Designing a minibinder against the phosphohistidine phosphatase SixA

An exposed β-strand offers a binder backbone hydrogen bonds, but water can make those bonds too. On SixA, a phosphohistidine phosphatase from Lunatimonas, such a strand lies beside nonpolar side chains and scattered charges, all of which an 84-residue minibinder must accommodate together. Every structure and effect on binding described here comes from computation, not experiment.

The target sequence: MKRILTLLRHGEAEIGYGMREDYVRNLTGHGVSQLTRLSNVLDSRQIYFDLTLYSPARRTTQTMEILDGKLELGVKISDRGIYESSLAELLRVVQKLPPTYNQVLLVGHNPGITHLQGYLSGDSSIMFSPGMLVRVSLDVEGWDLVSRSSATLLEVIQ

The starting binder: MEKKSSLKSVLDLLTSFGVEVPFRVYPYSEEFDNAEGELEIKDGRISVKLKKDGKEMEVSFKAKKSEINEEELRRKWKENLREQ

The two are predicted to dock like this:
């Protein structure tokens, strides 16, 4: 079965004030609308996931919850290791995925998610905007074999 | 206080109640061994949340309402967690 990694940057979030931590910033109304539209597109294409990984920050959790309302997300795992993670940290998360998962969603943050996409596909021209989704197909026979340019860009949805 | 559970024992409990547990959830059994757990039964779905080492796993299972004794499942869940 072909392995597909889907990368999603959380929707637009409120600007933090000095009394509010970055971790607990909410999605804006526009951010919710972005993700609602995205959910409808994915549903219409019958896209589903057998595993969803997300950062436990409020905005990424809310992003996951909106998608969960319309799509099959499979096993859902929040992992603090995704919050504001580097390319190296995110790559390790991907490389440790169990081999039985084939349709994986990762909901994360810039710049790490943008760097991960460019590393995997070899196409560094894509910068994630809020609510933007990228799907890549693995060219290798397992998550543990994922390395630079080991995946093919399938699509970008924004 | 927080109660500990293993993913394997949770999945085995659900299976004993006739819940079809997808094989895809079993690979995480070691990672979420001896984890803090919650069970929710709502609208014909059984949801399990497990927390360990900065990670939280949530899995939902669809179950036929007439085939699941919710009261007994909740009781067995509490016994499995050894609540004191």

At the start, the binder's third strand pairs with the target: binder Glu58, Glu56 and Gly54 make backbone hydrogen bonds to target Lys76, Ser78 and Arg80, respectively. Binder Lys55 rests against target Asp79, and binder Met57 against target Val75 and Ile77. From the binder's second helix, Arg24, Val25, Pro27 and Tyr28 reach an adjoining patch around target Tyr101. Each variant is built on the current lead, the best design so far, and compared with it. All mutations are in the binder.

Does Tyr28→Phe/Ser47→Lys improve the fit to the target? Yes, predicted binding improves. Phe28 sits where the tyrosine did, among target Leu51, Ile77, Pro98 and Tyr101. Removing the hydroxyl may suit this largely nonpolar pocket, since a polar group is costly to bury without a partner. Position 47, on the second strand, has no lasting contact before or after. Elsewhere, binder Glu58 gains a salt bridge to target Lys76, while binder Pro27 loses touch with target Thr100. Neither mutation can be credited alone, and both are carried forward.

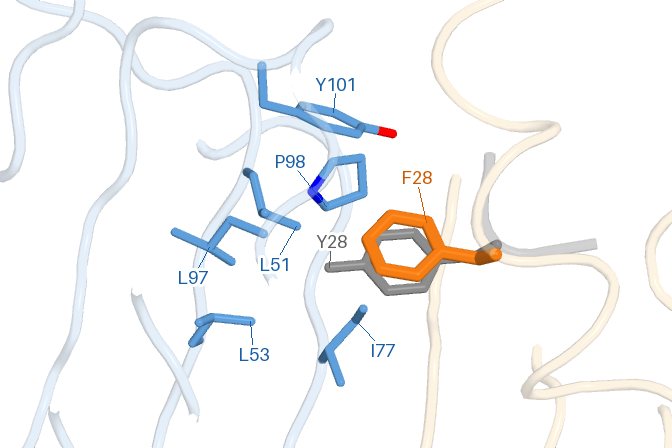
Tyr28→Phe amid target Leu51, Ile77, Pro98 and Tyr101, with the old side chain gray, the new one orange and target residues blue. Each close-up shows one of several predicted models, with close polar atoms joined by dashes; the text goes by what most predictions agree on, which may be fewer bonds.

Would Lys55→Tyr/Glu58→Trp hurt the binder's hold on the target? Yes, it is predicted to hurt badly. The binder can no longer be placed reliably, so the new contacts are unknown. In the lead, these residues face opposite charges: Lys55 lies against target Asp79, and Glu58 forms its salt bridge with target Lys76. Trading both for bulky, neutral rings plausibly spoils that match.

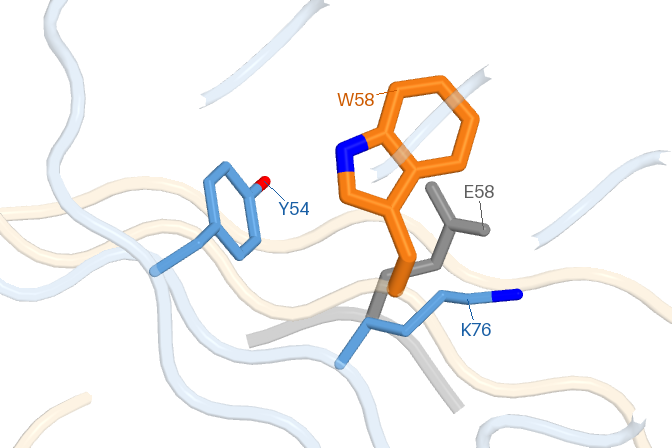
Glu58→Trp with target Tyr54 and Lys76.

How would you characterise the effect of Phe28→Leu/Lys55→Pro? Unfavourable: modelled binding suffers. Leu28 touches target Val75, Ile77 and Tyr101 but no longer reaches Leu51 or Pro98. Pro55 gives up the contact with target Asp79, and neighbouring binder Gly54 loses its hydrogen bond to target Arg80. Leucine may underfill the pocket, and proline, with its constrained backbone and missing amide hydrogen, generally suits strands poorly. Either could be responsible.

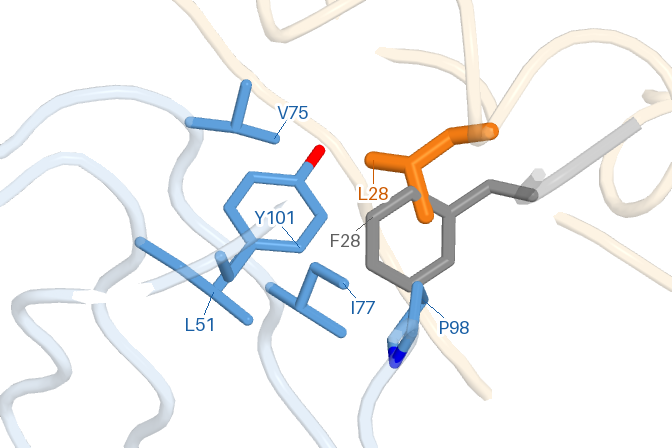
Phe28→Leu with target Leu51, Val75, Ile77, Pro98 and Tyr101.

Is Glu56→Trp/Glu58→Tyr an upgrade over the current lead? No, it is predicted to be a steep downgrade, with no trustworthy bound arrangement. The lead's glutamates pair through their backbones with target Ser78 and Lys76. Aromatic residues could in principle do the same, but Tyr58 cannot replace the salt bridge to Lys76. Both variants that put a ring at 58 fare badly, which suggests that the charge matters, although each carries another mutation.

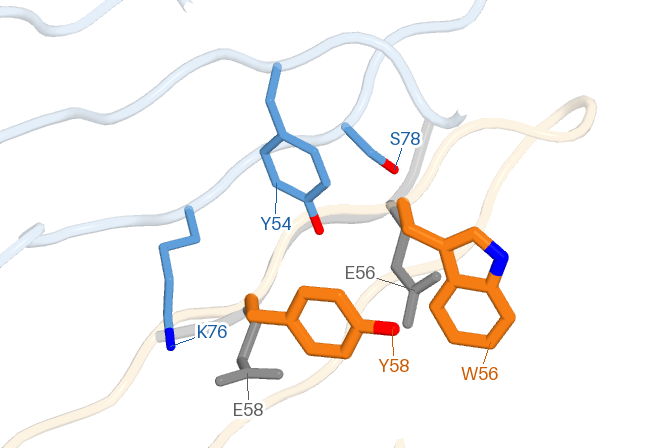
Glu56→Trp/Glu58→Tyr laid onto the earlier design's pose, with target Tyr54, Lys76 and Ser78.

Does Ser5→Ala make for a better interface? Yes, predicted binding improves greatly. This residue lies in a loop near the binder's N-terminus and makes no persistent contact as either serine or alanine, so the contacts do not explain the gain. An indirect effect on the binder's own conformation is possible. Ala5 joins the lead.

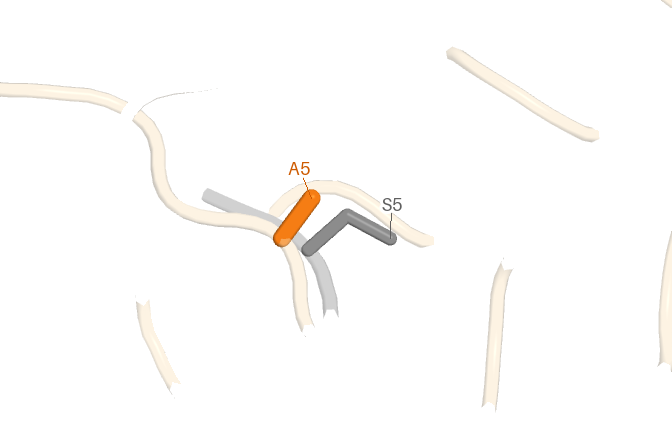
Ser5→Ala, with no target residue close enough to be drawn.

Would Thr15→Arg/Phe23→Glu weaken binding? No, it should help, according to the prediction. Position 15 is in the first helix and position 23 in the second, and neither holds a contact with the target before or after. Charged residues may suit these places better if they face solvent, but the interface itself offers no explanation. Both mutations are kept.

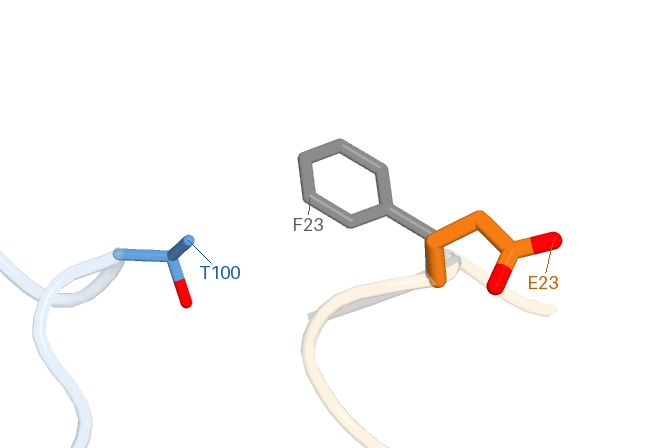
Phe23→Glu with target Thr100.

What effect does Phe28→Val/Glu56→Tyr have? A strongly unfavourable one: computed binding falls sharply. Val28 retains only target Tyr101, losing Leu51, Ile77 and Pro98. Tyr56 preserves the backbone hydrogen bond to target Ser78 and adds contact with that residue, while the bond from binder Gly54 to target Arg80 disappears. Valine is short and β-branched, so it probably leaves much of the pocket empty. That reading agrees with the leucine variant, though Tyr56 may share the blame.

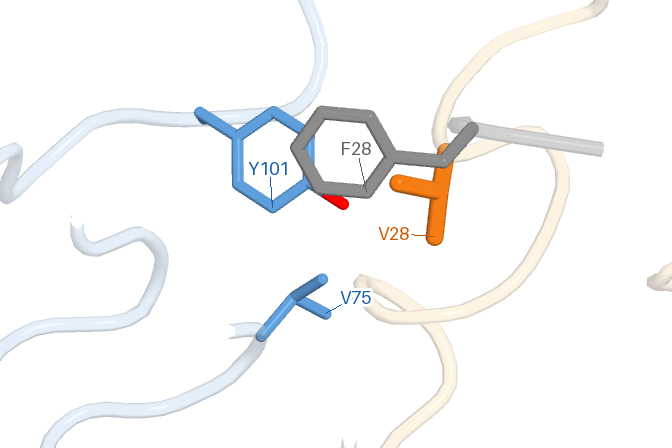
Phe28→Val with target Val75 and Tyr101, the old binder laid onto the new pose.

Is Ser9→Asp/Ser60→Asn a step up from the current lead? No, it is predicted to be a sideways move. Position 9, in the first helix, makes no lasting contact either way. On the third strand, Asn60 just grazes target Lys76, which the serine did not steadily reach. So light a touch from a neutral side chain seems to add little, and neither mutation is kept.

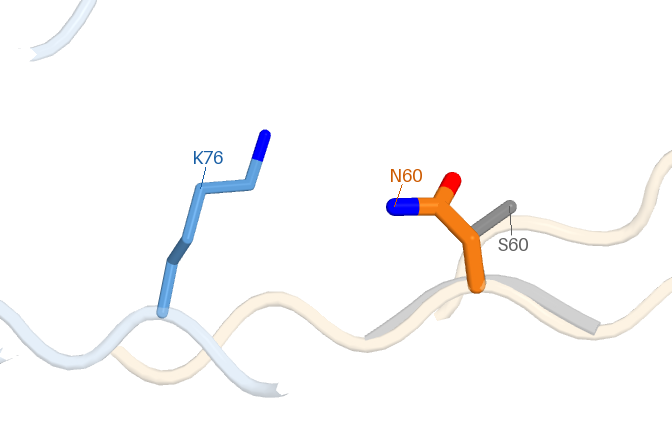
Ser60→Asn with target Lys76.

Does Arg24→Lys/Pro27→Ala improve complementarity with the target? Yes, modelled binding improves. In the current lead, Arg24 lies against target Asp50 and Tyr101, with a salt bridge to the former and a backbone hydrogen bond to the latter. Lys24 preserves all of this and also reaches target Thr100. Ala27 touches target Pro98 as the proline did, and binder Phe28 now extends to target Val75. A slimmer cation and a less constrained helix may let this region settle more snugly, though their contributions cannot be separated. Both enter the lead.

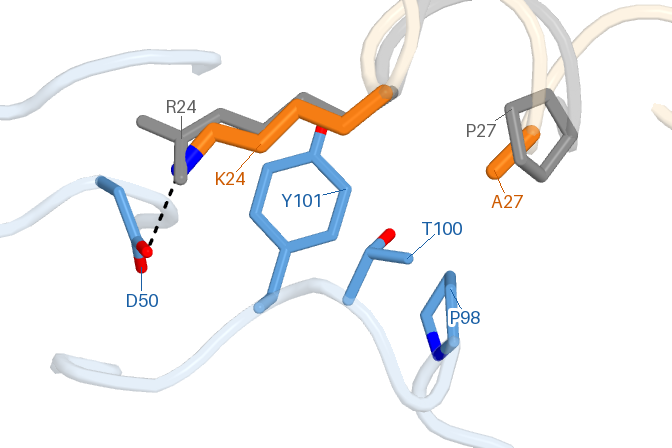
Arg24→Lys/Pro27→Ala with target Asp50, Pro98, Thr100 and Tyr101.

Would Phe17→Arg/Met57→Leu harm binding? No, the prediction shows no real effect. Position 17, in the first helix, has no stable contact as either residue. Leu57 covers target Val75 and Ile77 just as methionine does, consistent with one medium-sized nonpolar side chain standing in for another. The lead stays as it is.

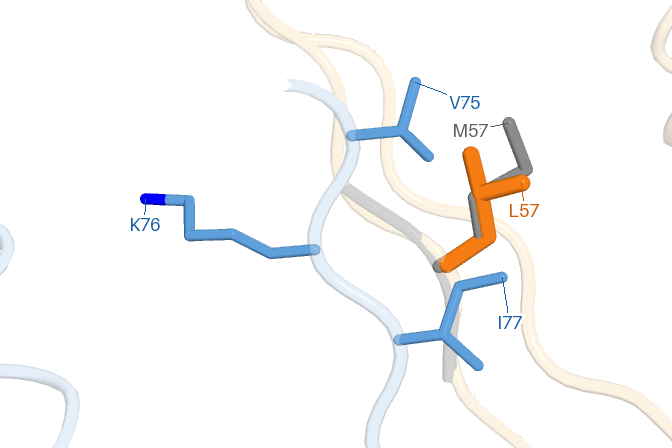
Met57→Leu, from the variant that includes Phe17→Arg, with target Val75, Lys76 and Ile77.

How would you describe the effect of Met57→Leu alone? Neutral: predicted binding is essentially unaltered. The contacts with target Val75 and Ile77 again persist. With the mutation isolated, it appears that this surface needs neither methionine's sulfur nor its flexibility, and gains nothing from leucine's branching. Met57 remains.

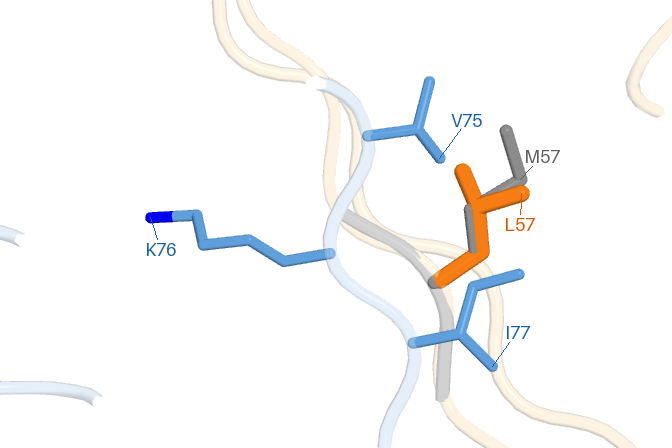
Met57→Leu with target Val75, Lys76 and Ile77.

Is Lys24→Phe/Ala27→Ser an upgrade? No, it is a large predicted downgrade. Phe24 keeps the contact and backbone hydrogen bond with target Tyr101, but loses target Thr100 and Asp50, salt bridge included. Ser27 still touches target Pro98, and binder Val25 picks up a contact with target Val75. The likeliest cost is the missing positive charge beside Asp50, which both arginine and lysine supply. Serine's polarity and weaker preference for helices could also contribute.

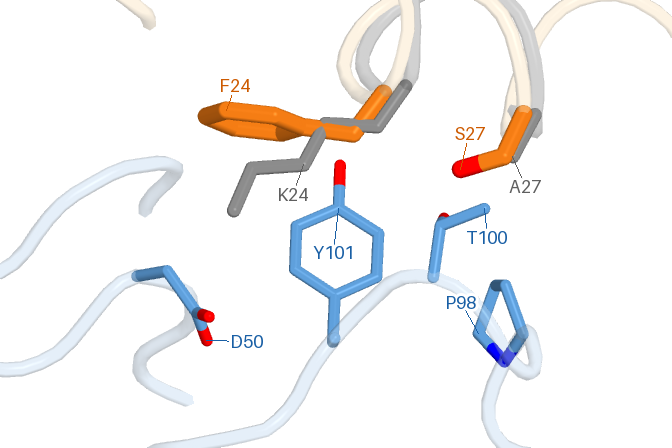
Lys24→Phe/Ala27→Ser with target Asp50, Pro98, Thr100 and Tyr101.

Does Ser60→Asn/Ile68→Ser improve the fit? No, computed binding is about the same. Asn60 again brushes target Lys76. Position 68 lies in a binder loop and does not engage the target as either residue, so the change in polarity has no evident partner to affect. Neither mutation is adopted.

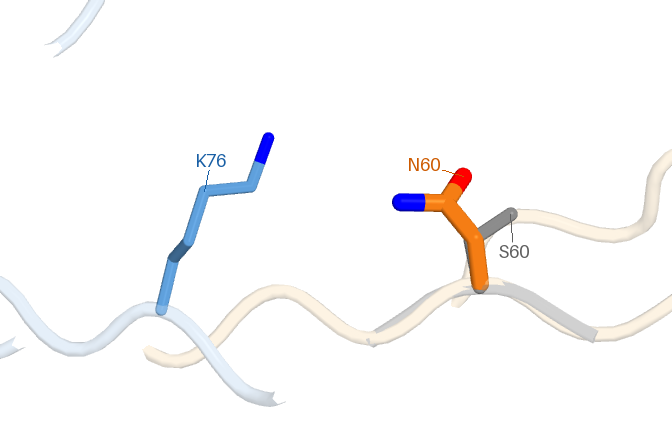
Ser60→Asn, from the variant that includes Ile68→Ser, with target Lys76.

Would Met57→Leu/Asn80→Val loosen the binder's grip? No, little change is expected. Leu57 holds the usual contacts with target Val75 and Ile77, while position 80, in the binder's third helix, has none before or after. Binder Val25 gains contact with target Val75, but an added contact need not bring a predicted benefit. The lead is retained.

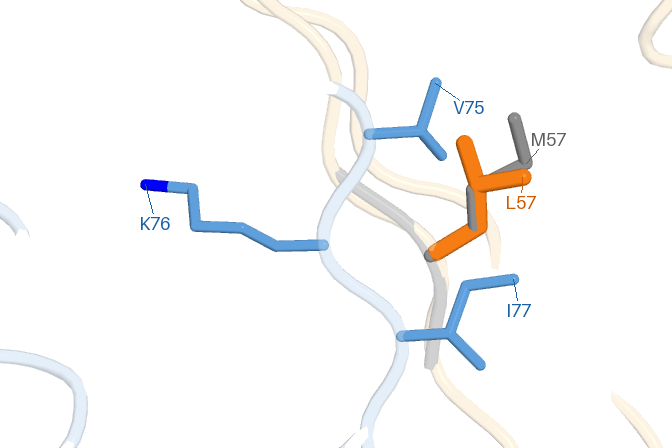
Met57→Leu, from the variant that includes Asn80→Val, with target Val75, Lys76 and Ile77.

What does Phe17→Arg/Ser60→Asn do to binding? The predicted effect is neutral. Arg17 finds no lasting partner on the target, and Asn60 only skims target Lys76. Each has already appeared in a variant that matched its lead, and combining them reveals no hidden benefit. Both are set aside.

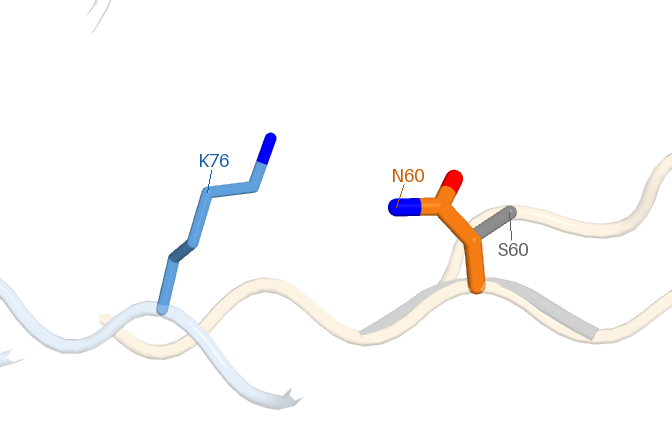
Ser60→Asn, from the variant that includes Phe17→Arg, with target Lys76.

Is Ser60→Asn/Lys62→Arg better than the current lead? No, the prediction puts it level. Asn60 makes the same faint contact with target Lys76. Farther along the third strand, Arg62 preserves the lysine's charge and, like it, does not engage the target. This stretch seems peripheral to the interface, and the lead is unchanged.

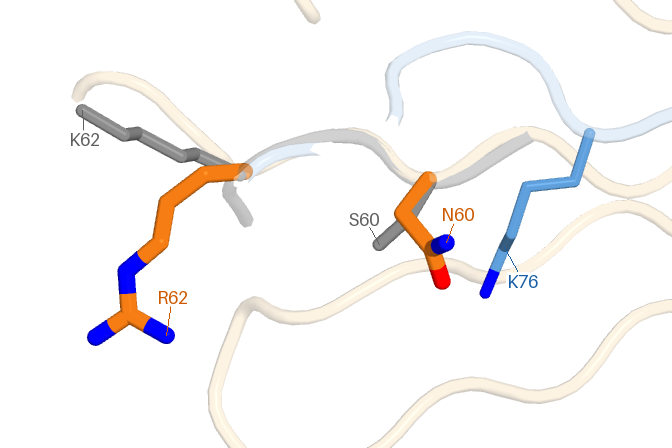
Ser60→Asn/Lys62→Arg with target Lys76.

The best design overall therefore carries Ser5→Ala/Thr15→Arg/Phe23→Glu/Arg24→Lys/Pro27→Ala/Tyr28→Phe/Ser47→Lys. Its predicted binding is far better than that of the starting binder, and its interface is modelled with confidence.

The final sequence: MEKKASLKSVLDLLRSFGVEVPEKVYAFSEEFDNAEGELEIKDGRIKVKLKKDGKEMEVSFKAKKSEINEEELRRKWKENLREQ

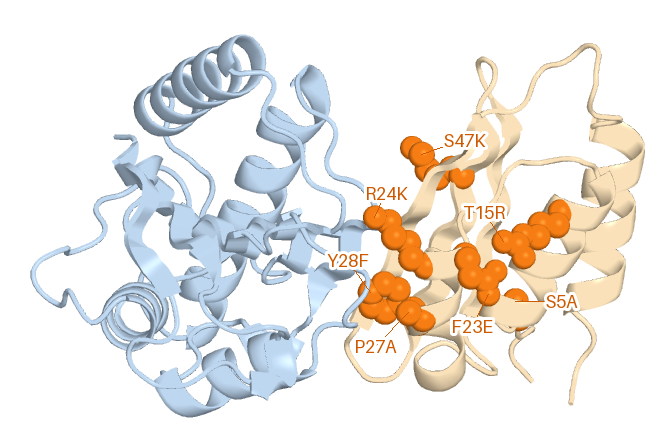
The final complex, with the target pale blue, the binder pale orange and side chains that differ from the start shown as orange spheres.

On the binder's second helix, the predictions favor phenylalanine at 28, filling the pocket of target Leu51, Val75, Ile77, Pro98 and Tyr101. They favor a positive side chain at 24 to meet target Asp50, with lysine there accompanied by a small alanine at 27 against target Pro98. Binder Phe32 and Val59 add nonpolar cover over target Ile77 and Val75, respectively, though neither is varied here.

Along the paired strand, the predictions favor intact backbone bonds from binder Gly54, Glu56 and Glu58, with Lys55 beside target Asp79 and either methionine or leucine at 57. They favor keeping Glu58 for its salt bridge to target Lys76, even though it also lies near the like-charged target Asp68. Changes outside the interface can matter too, as Ala5 shows, but the contacts do not reveal which will.

Judging from variants with paired mutations, the changes to avoid are a smaller aliphatic residue at 28, loss of the positive charge at 24, proline at 55, and aromatic rings in place of the strand's charged residues at 55, 56 and 58.